Researcher: The target is the DUF1344 domain-containing protein from Phyllobacteriaceae: MRKYIAATAIVLALASVNGAFAKDLKATVKKVDALTSSVTLDSGQTVKLPAGVKAASLKAGDKVLVTYSTDAAGKTTVQSIKPSK

The starting nanobody, numbered sequentially along its chain, is: QVQLQESGGGLVQAGGSLRLSCVASGRISSDIVLVWFRQAPGKERKFVAAIISGSTKYAESVKGRFTISRDNAKNTVHLQMNSLKPEDTAVYYCHSEYYDRVGGYWGKGTQVTVSS

The two are predicted to dock like this:
Amino acid sequence: MRKYIAATAIVLALASVNGAFAKDLKATVKKVDALTSSVTLDSGQTVKLPAGVKAASLKAGDKVLVTYSTDAAGKTTVQSIKPSK
Amino acid sequence: QVQLQESGGGLVQAGGSLRLSCVASGRISSDIVLVWFRQAPGKERKFVAAIISGSTKYAESVKGRFTISRDNAKNTVHLQMNSLKPEDTAVYYCHSEYYDRVGGYWGKGTQVTVSS
């Protein structure tokens, strides 16, 4: 059974192999912007919603698990935003 | 919040050396991952070196010439760059993977120019 990783957990895959690594982050939704397909997290950070995640499925106060990846160029892509406890 | 500030860039002749520093301000834990990236003009940003807990990794193009090190007492990471080549000319960015921000934190960069 797959366990969700708390915001303090970091998985690092160094660039010399595939150049990408993924991390999970627990966050609370602060604001949703349907016009830009983006969400602002309680940290103040705004991220674009990934494919398959509708703005209407999120609201302020929702606790979410954000999975993102960082490639060998340092570019960040949000891969999923899912409900958290 | 964490802020990262690079320093130590400049103009140097090929074969010379520079020492870059990145100071992290704000709340820092001992498990912070620190990474150097660089972006040459007109090119994609690329990984240079990383340090986590004392383990280091280097891009192949800099192995043997660059050394990353960490001063935990000063919340500082250094990149010692020796035997510099014109191909090393780039803006060098400090990056931290910190668990409170999607994509971590980035410094504003410091320019390194290596003349032939």
């Amino acid at each position: 059974m797959r366990k969700y990783i708390a915001a303090t957990a970091i998985v690092l895959a160094l660039a010399s192999v595939n150049g990408a690594f993924a991390k999970d982050l627990k966050a609370t939704v602060k604001k949703v912007d349907a016009l830009t397909s983006s969400v602002t997290l309680d940290s103040g950070q705004t991220v674009k919603l990934p494919a398959g995640v509708k703005a209407a499925s999120l609201k302020a106060g929702d606790k979410v698990l954000v999975t993102y990846s960082t490639d060998a160029a340092g570019k960040t892509t949000v891969q999923s935003i899912k409900p958290s406890k | 919040q964490v802020q990262l500030q690079e320093s130590g860039g400049g103009l140097v002749q090929a074969g010379g050396s520079l020492r870059l520093s990145c100071v992290a301000s704000g709340r820092i834990s001992s498990d912070i991952v620190l990474v150097w990236f660089r972006q040459a003009p007109g090119k994609e940003r690329k990984f240079v070196a990383a340090i986590i807990s004392g383990s280091t990794k280097y891009a192949e193009s800099v192995k043997g010439r660059f050394t990353i090190s960490r001063d935990n007492a000063k919340n500082t990471v250094h990149l010692q760059m020796n035997s510099l080549k014109p191909e090393d000319t780039a803006v060098y960015y400090c990056h931290s993977e910190y668990y409170d921000r999607v994509g971590g934190y980035w410094g504003k960069g410091t320019q390194v120019t290596v003349s032939s």

Modeller: Every structure and change in binding here is a computed prediction, with no measurement to confirm it.

Researcher: Assume the first step changes the binder's glutamate 97 to leucine, in CDR3. The starting design has no reliable pose, so Glu97 has no assignable contacts. Is binding predicted to drop?

Modeller: No, it's predicted to rise greatly, and this becomes the parent. Leu97 lies against the target's Phe21, Ala22, Lys23 and Tyr68. That largely hydrophobic strand surface probably suits leucine better than a charge.

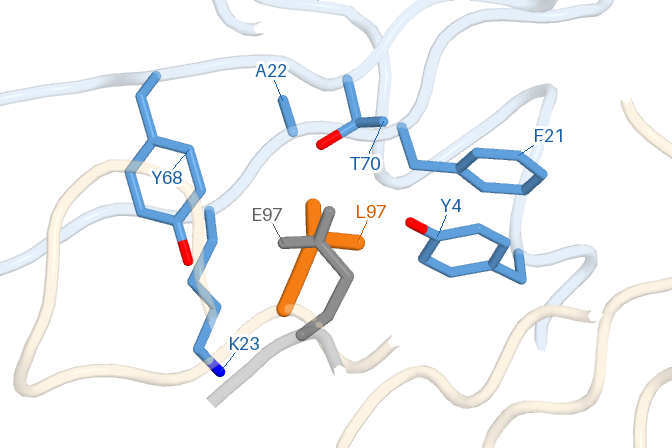
Glutamate 97 to leucine near target Phe21, Lys23 and Tyr68, with old side chains gray, new ones orange and target residues blue. Throughout, dashed lines are the polar contacts of just the one model drawn; the text follows the consensus of the predictions, so the two can differ.

Researcher: CDR3's Arg101 makes a backbone hydrogen bond to the target's Tyr68. How would you characterise the impact of arginine 101 to serine?

Modeller: The modelled bound state is destabilised, so the parent stays. Ser101 keeps that bond and adds one to the target's Gln45, so the contacts don't explain the loss.

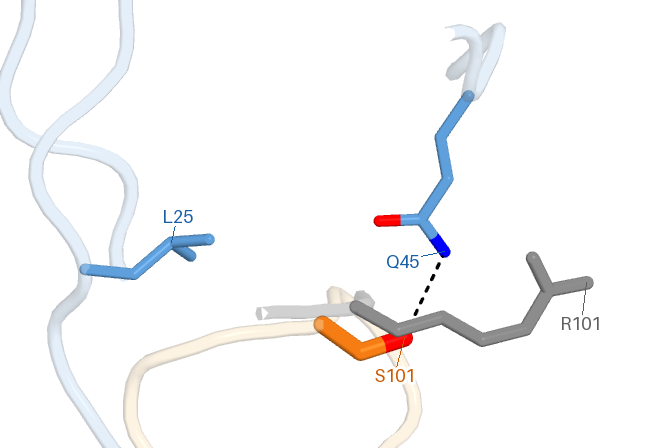
Arginine 101 to serine near target Leu25 and Gln45.

Researcher: How's binding affected by arginine 101 to leucine with glycine 104 to phenylalanine? Arg101 has its backbone bond, and Gly104, also in CDR3, grazes the target's Tyr68.

Modeller: Very negatively, in the prediction. No reliable pose remains. A ring may not fit where glycine sat, but the two replacements can't be separated.

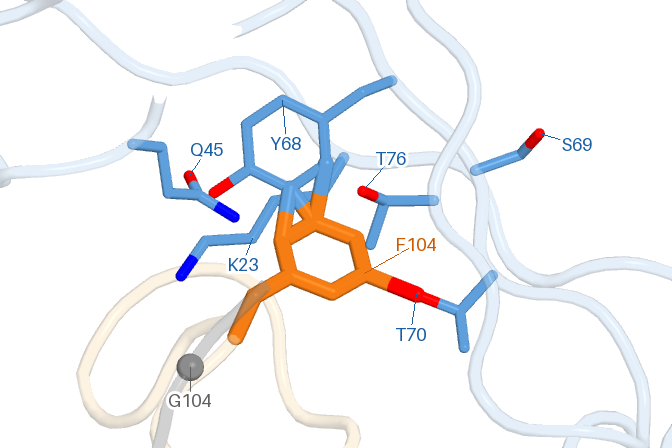
Glycine 104 to phenylalanine near target Tyr68, Thr70 and Thr76.

Researcher: In which direction does arginine 101 to histidine with glycine 103 to asparagine push binding? Arg101 bonds to the target's Tyr68, while Gly103 brushes Tyr68 and Thr76.

Modeller: Steeply downward, as computed, without a dependable pose. CDR3 may need glycine's flexibility, arginine's reach or both.

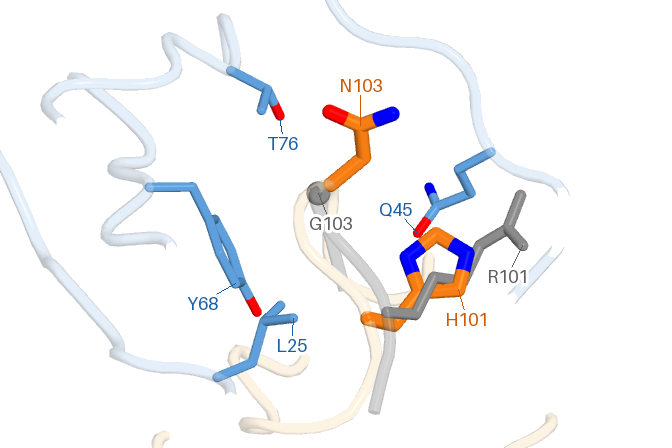
Arginine 101 to histidine and glycine 103 to asparagine, overlaid on the parent's pose near target Gln45 and Tyr68.

Researcher: Evaluate valine 35 to threonine against the parent. Val35, in CDR1, lightly touches the target's Phe21.

Modeller: It's predicted to underperform by a wide margin. Thr35 holds no steady contact. The binder's Ala50 loses target Phe21 and its Phe37 loses Thr70 and Ala72, though its Arg45 gains a hydrogen bond to the target's Ala73 backbone. Threonine is about valine's size, so its hydroxyl probably disturbs a hydrophobic patch.

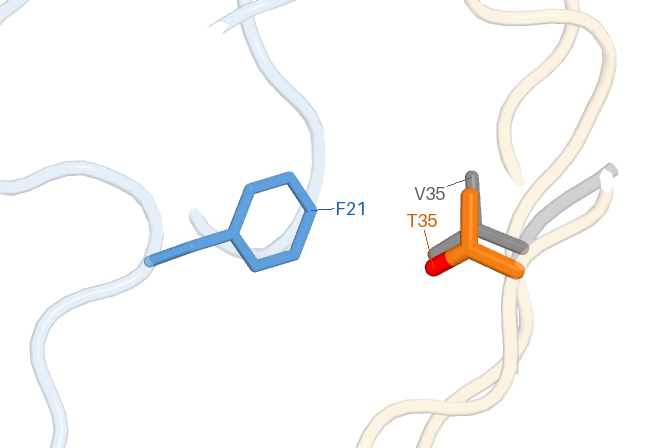
Valine 35 to threonine near target Phe21.

Researcher: Assume lysine 57 to tryptophan and tyrosine 98 to leucine are introduced. CDR2's Lys57 has no steady contact, and CDR3's Tyr98 makes a backbone hydrogen bond to the target's Tyr68. Is binding predicted to drop?

Modeller: Yes, it's predicted to drop sharply. Trp57 reaches the target's helix at Thr8 and Leu12, and Leu98 keeps the bond. These contacts leave the decline unexplained.

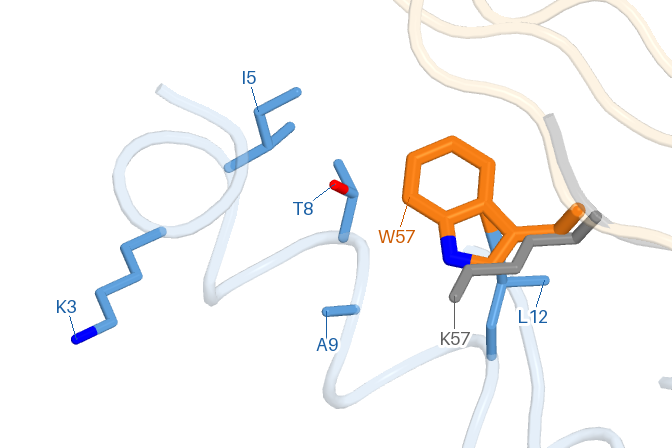
Lysine 57 to tryptophan near target Thr8 and Leu12.

Researcher: What do leucine 97 to glutamate and arginine 101 to tyrosine do to the bound state? Leu97 rests on the target's Phe21, Ala22, Lys23 and Tyr68, and Arg101 bonds to Tyr68.

Modeller: It's predicted to be strongly destabilised, with no trustworthy pose. Restoring Glu97 undoes the first step, which could be enough, though Tyr101 may contribute.

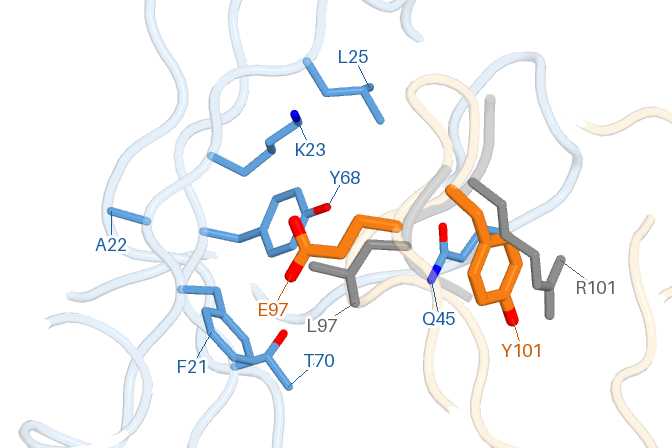
Leucine 97 to glutamate and arginine 101 to tyrosine near target Phe21, Gln45 and Tyr68.

Researcher: How's binding affected by glycine 104 to valine alone, where glycine skims the target's Tyr68?

Modeller: Very negatively, as modelled, and the pose becomes uncertain. Glycine's faint contact probably understates its role: there may be no room for a side chain, or the loop may need backbone angles that glycine adopts easily.

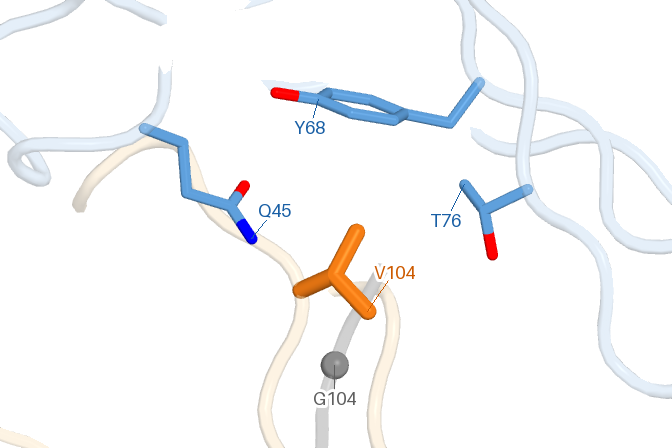
Glycine 104 to valine near target Gln45, Tyr68 and Thr76.

Researcher: Which way does arginine 101 to glutamate with glycine 104 to isoleucine push binding? Both old residues meet the target's Tyr68, Arg101 by a backbone bond and Gly104 only faintly.

Modeller: Far downward in the prediction, with no settled pose. Isoleucine branches like valine and may cause the same trouble, so the charge reversal can't be judged separately.

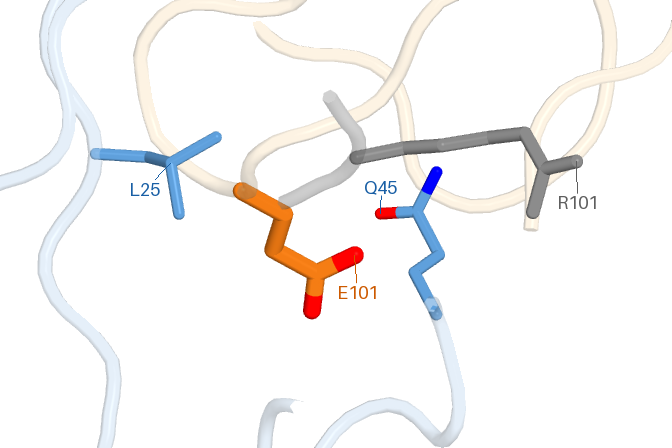
Arginine 101 to glutamate, overlaid on the parent's pose near target Leu25 and Gln45.

Researcher: Evaluate isoleucine 32 to threonine with tyrosine 99 to aspartate. CDR1's Ile32 has no steady contact, and CDR3's Tyr99 brushes the target's Lys23, Asp24 and Leu25.

Modeller: It's predicted to outperform the parent, and replaces it. Thr32 grazes target Lys23, Asp99 keeps the same light contacts, and the binder's Ile52 gains the target's Thr8. Small polar residues may suit this rim near a lysine, but neither earns the credit alone.

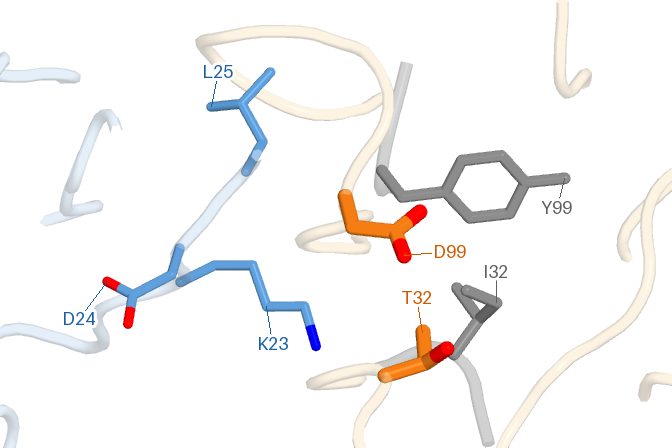
Tyrosine 99 to aspartate and isoleucine 32 to threonine near target Lys23, Asp24 and Leu25.

Researcher: Assume aspartate 31 to tryptophan and glycine 104 to arginine are introduced. CDR1's Asp31 makes a salt bridge and a backbone hydrogen bond with the target's Lys23, and Gly104 skims Tyr68. Is binding predicted to drop?

Modeller: Yes, a large drop is predicted, leaving no reliable pose. Tryptophan can't form the salt bridge and arginine may crowd position 104, so either could be responsible.

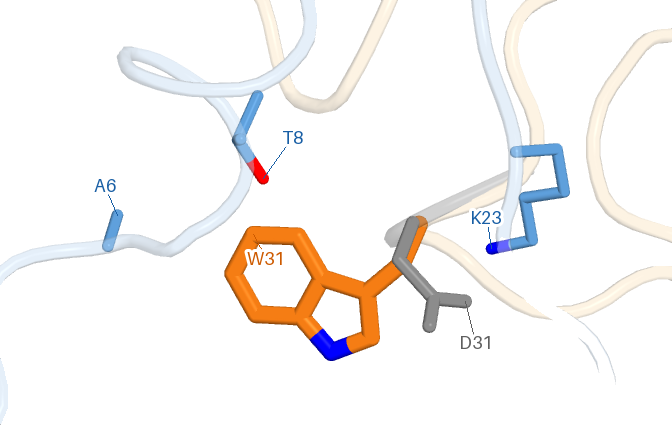
Aspartate 31 to tryptophan, overlaid on the parent's pose near target Thr8 and Lys23.

Researcher: How would you characterise the impact of serine 53 to glycine with tyrosine 98 to arginine? CDR2's Ser53 grazes the target's Thr8, and Tyr98 has its backbone bond to Tyr68.

Modeller: The computed bound state is stabilised, and this becomes the parent. Gly53 has no steady contact and Arg98 keeps the bond, so the contacts reveal neither why it helps nor which replacement matters.

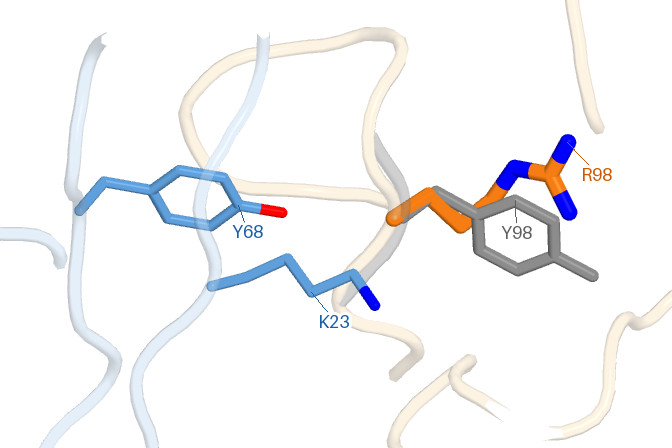
Tyrosine 98 to arginine near target Lys23 and Tyr68.

Researcher: How's binding affected by arginine 101 to lysine with valine 102 to methionine? Arg101 now leans on the target's Gln45 besides bonding to Tyr68. Val102 nestles against the target's Leu25, Val47 and Tyr68, with a backbone hydrogen bond to Gln45.

Modeller: The predicted effect is strongly negative. Both backbone bonds survive, but Lys101 stops leaning on Gln45, and Met102 trades Leu25 for Gln45 and Val66. Keeping charge and hydrophobicity seems insufficient when the shapes change.

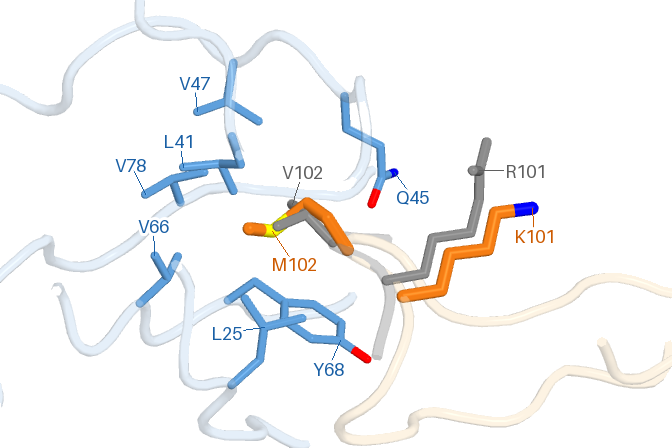
Valine 102 to methionine and arginine 101 to lysine near target Leu25, Gln45, Val66 and Tyr68.

Researcher: Where does aspartate 31 to serine with glycine 104 to tyrosine push binding? Asp31 has its salt bridge and backbone bond to the target's Lys23, and Gly104 brushes Tyr68.

Modeller: Sharply downward, by prediction. Ser31 keeps only the backbone bond, and Tyr104 meets the target's Gly74 and Thr76. The binder's Phe47, Leu97 and Val102 lose target Ala72, Ala22 and Leu25 respectively. The ring may displace CDR3, and the missing salt bridge may add to the cost.

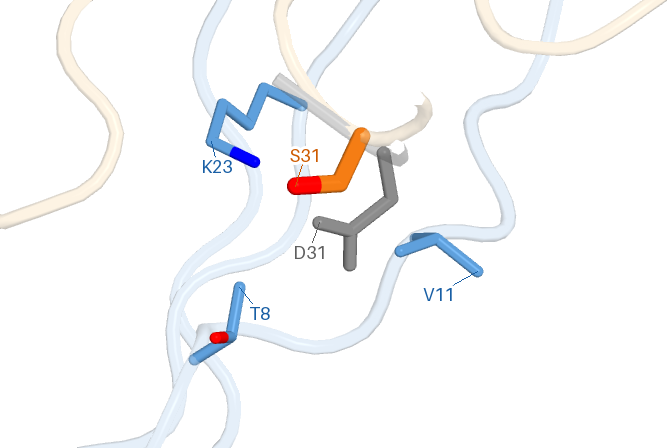
Aspartate 31 to serine near target Thr8 and Lys23.

Researcher: Evaluate leucine 97 to glutamate with arginine 101 to tyrosine on this parent. Leu97 covers the target's Phe21, Ala22, Lys23, Tyr68 and Thr70, while Arg101 touches Gln45 and bonds to Tyr68.

Modeller: It's expected to fall far short, though a pose remains. Glu97 touches Phe21 and hydrogen-bonds to Tyr68 and Thr70, and Tyr101 keeps only Gln45. The binder's Asp31 and Val33 leave target Lys23 and Phe21 for Lys3 and Ile10, while its Val102 gains packing against Gln45. The new polar bonds apparently can't repay what is lost.

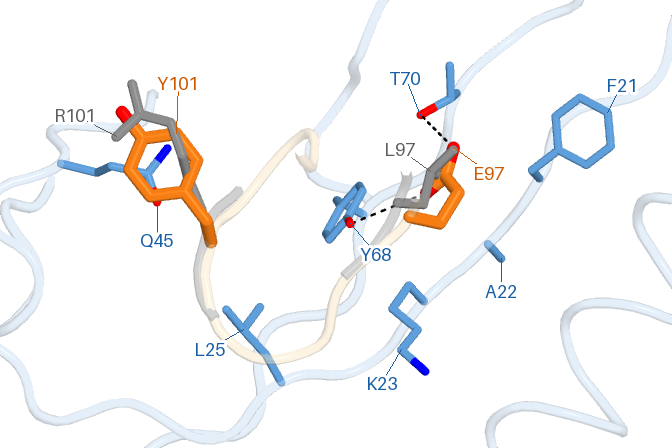
Leucine 97 to glutamate and arginine 101 to tyrosine near target Phe21, Tyr68 and Thr70.

Researcher: Assume leucine 97 to asparagine and arginine 98 to lysine are introduced. Leu97 covers that same patch, and Arg98 has its backbone bond to the target's Tyr68. Is binding predicted to drop?

Modeller: Yes, it's predicted to drop. Lys98 keeps the bond, but Asn97 retains only Phe21 and Lys23, and the binder's Phe37 and His95 lose the target's Thr70. That fits a hydrophobic preference at 97, though Lys98 may share responsibility.

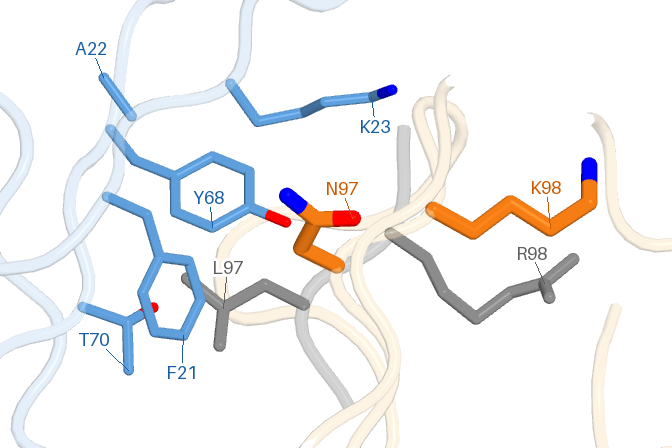
Leucine 97 to asparagine and arginine 98 to lysine near target Phe21, Lys23 and Tyr68.

Researcher: What happens to the bound state with valine 33 to tryptophan and aspartate 100 to tryptophan? CDR1's Val33 sits against the target's Phe21, and CDR3's Asp100 grazes Leu25.

Modeller: It's heavily destabilised in the model, with no credible pose. Either large ring could be too bulky for its place.

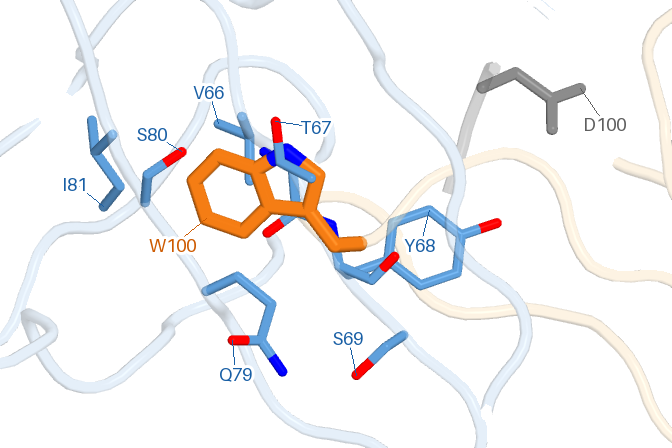
Aspartate 100 to tryptophan, overlaid on the parent's pose near target Val66 and Tyr68.

Researcher: How's binding affected by glycine 104 to leucine, where glycine only brushes the target's Tyr68?

Modeller: Very negatively, as predicted by the modelling, and no firm pose emerges. Leucine branches further out than valine, so the trouble probably lies in losing glycine itself.

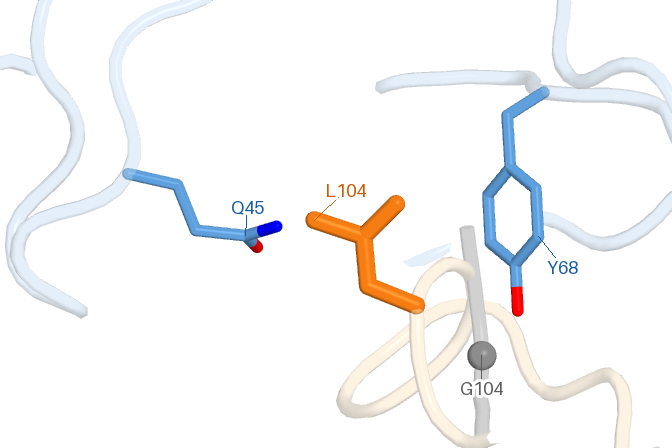
Glycine 104 to leucine, overlaid on the parent's pose near target Gln45 and Tyr68.

Researcher: In which direction does valine 102 to leucine push binding? Val102 contacts the target's Leu25, Val47 and Tyr68, with a backbone bond to Gln45.

Modeller: Far downward, in the prediction. Leu102 keeps that bond, Leu25 and Val47, but exchanges Tyr68 for Val78. As the methionine variant also suggests, this hollow seems to prefer compact valine to a longer side chain.

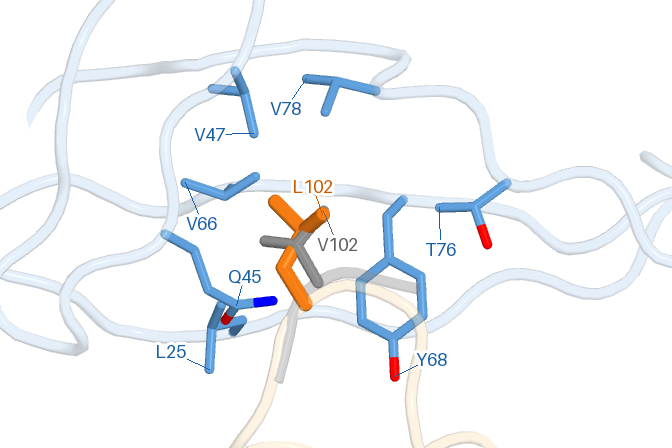
Valine 102 to leucine near target Leu25, Val47, Tyr68 and Val78.

Researcher: Which design is best overall?

Modeller: The parent carrying Thr32, Gly53, Leu97, Arg98 and Asp99. It has a confidently modelled interface and is predicted to bind far better than the start: QVQLQESGGGLVQAGGSLRLSCVASGRISSDTVLVWFRQAPGKERKFVAAIIGGSTKYAESVKGRFTISRDNAKNTVHLQMNSLKPEDTAVYYCHSLRDDRVGGYWGKGTQVTVSS

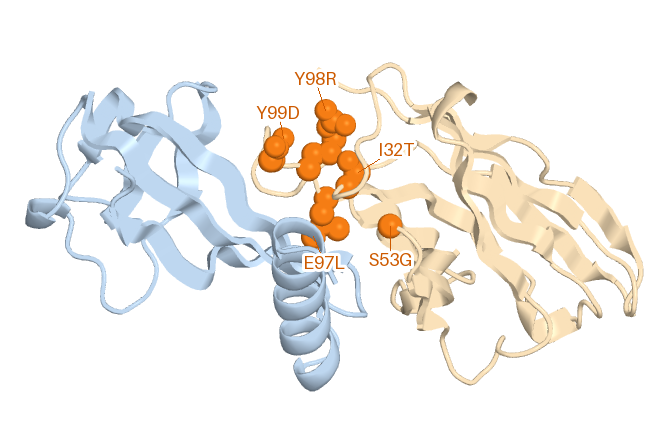
The final complex, with the target pale blue, the binder pale orange and side chains that differ from the start as orange spheres.

Researcher: What does this target want from a binder?

Modeller: The predictions favor hydrophobic cover for the target's Phe21, supplied by the binder's Leu97 with Val33, Val35, Phe47 and Ala50. They favor compact Val102 among the target's Leu25, Val47 and Tyr68, and CDR3 backbone bonds from Arg98 and Arg101 to Tyr68 and from Val102 to Gln45.

Around that core, the binder's acidic Asp31 pairs with target Lys23. Its Phe37, Phe47, His95 and Trp106 hold the target's stretch from Thr70 to Gly74, and its Ile52 and Lys57 meet the helix at Leu12 and Ser16.

On the binder, the predictions favor keeping Arg101 and Gly104, and avoiding polar residues at 35 and 97 and longer ones at 102. Keeping Gly103 and avoiding bulk at 33 and 100 are less certain lessons, since those replacements come only in pairs.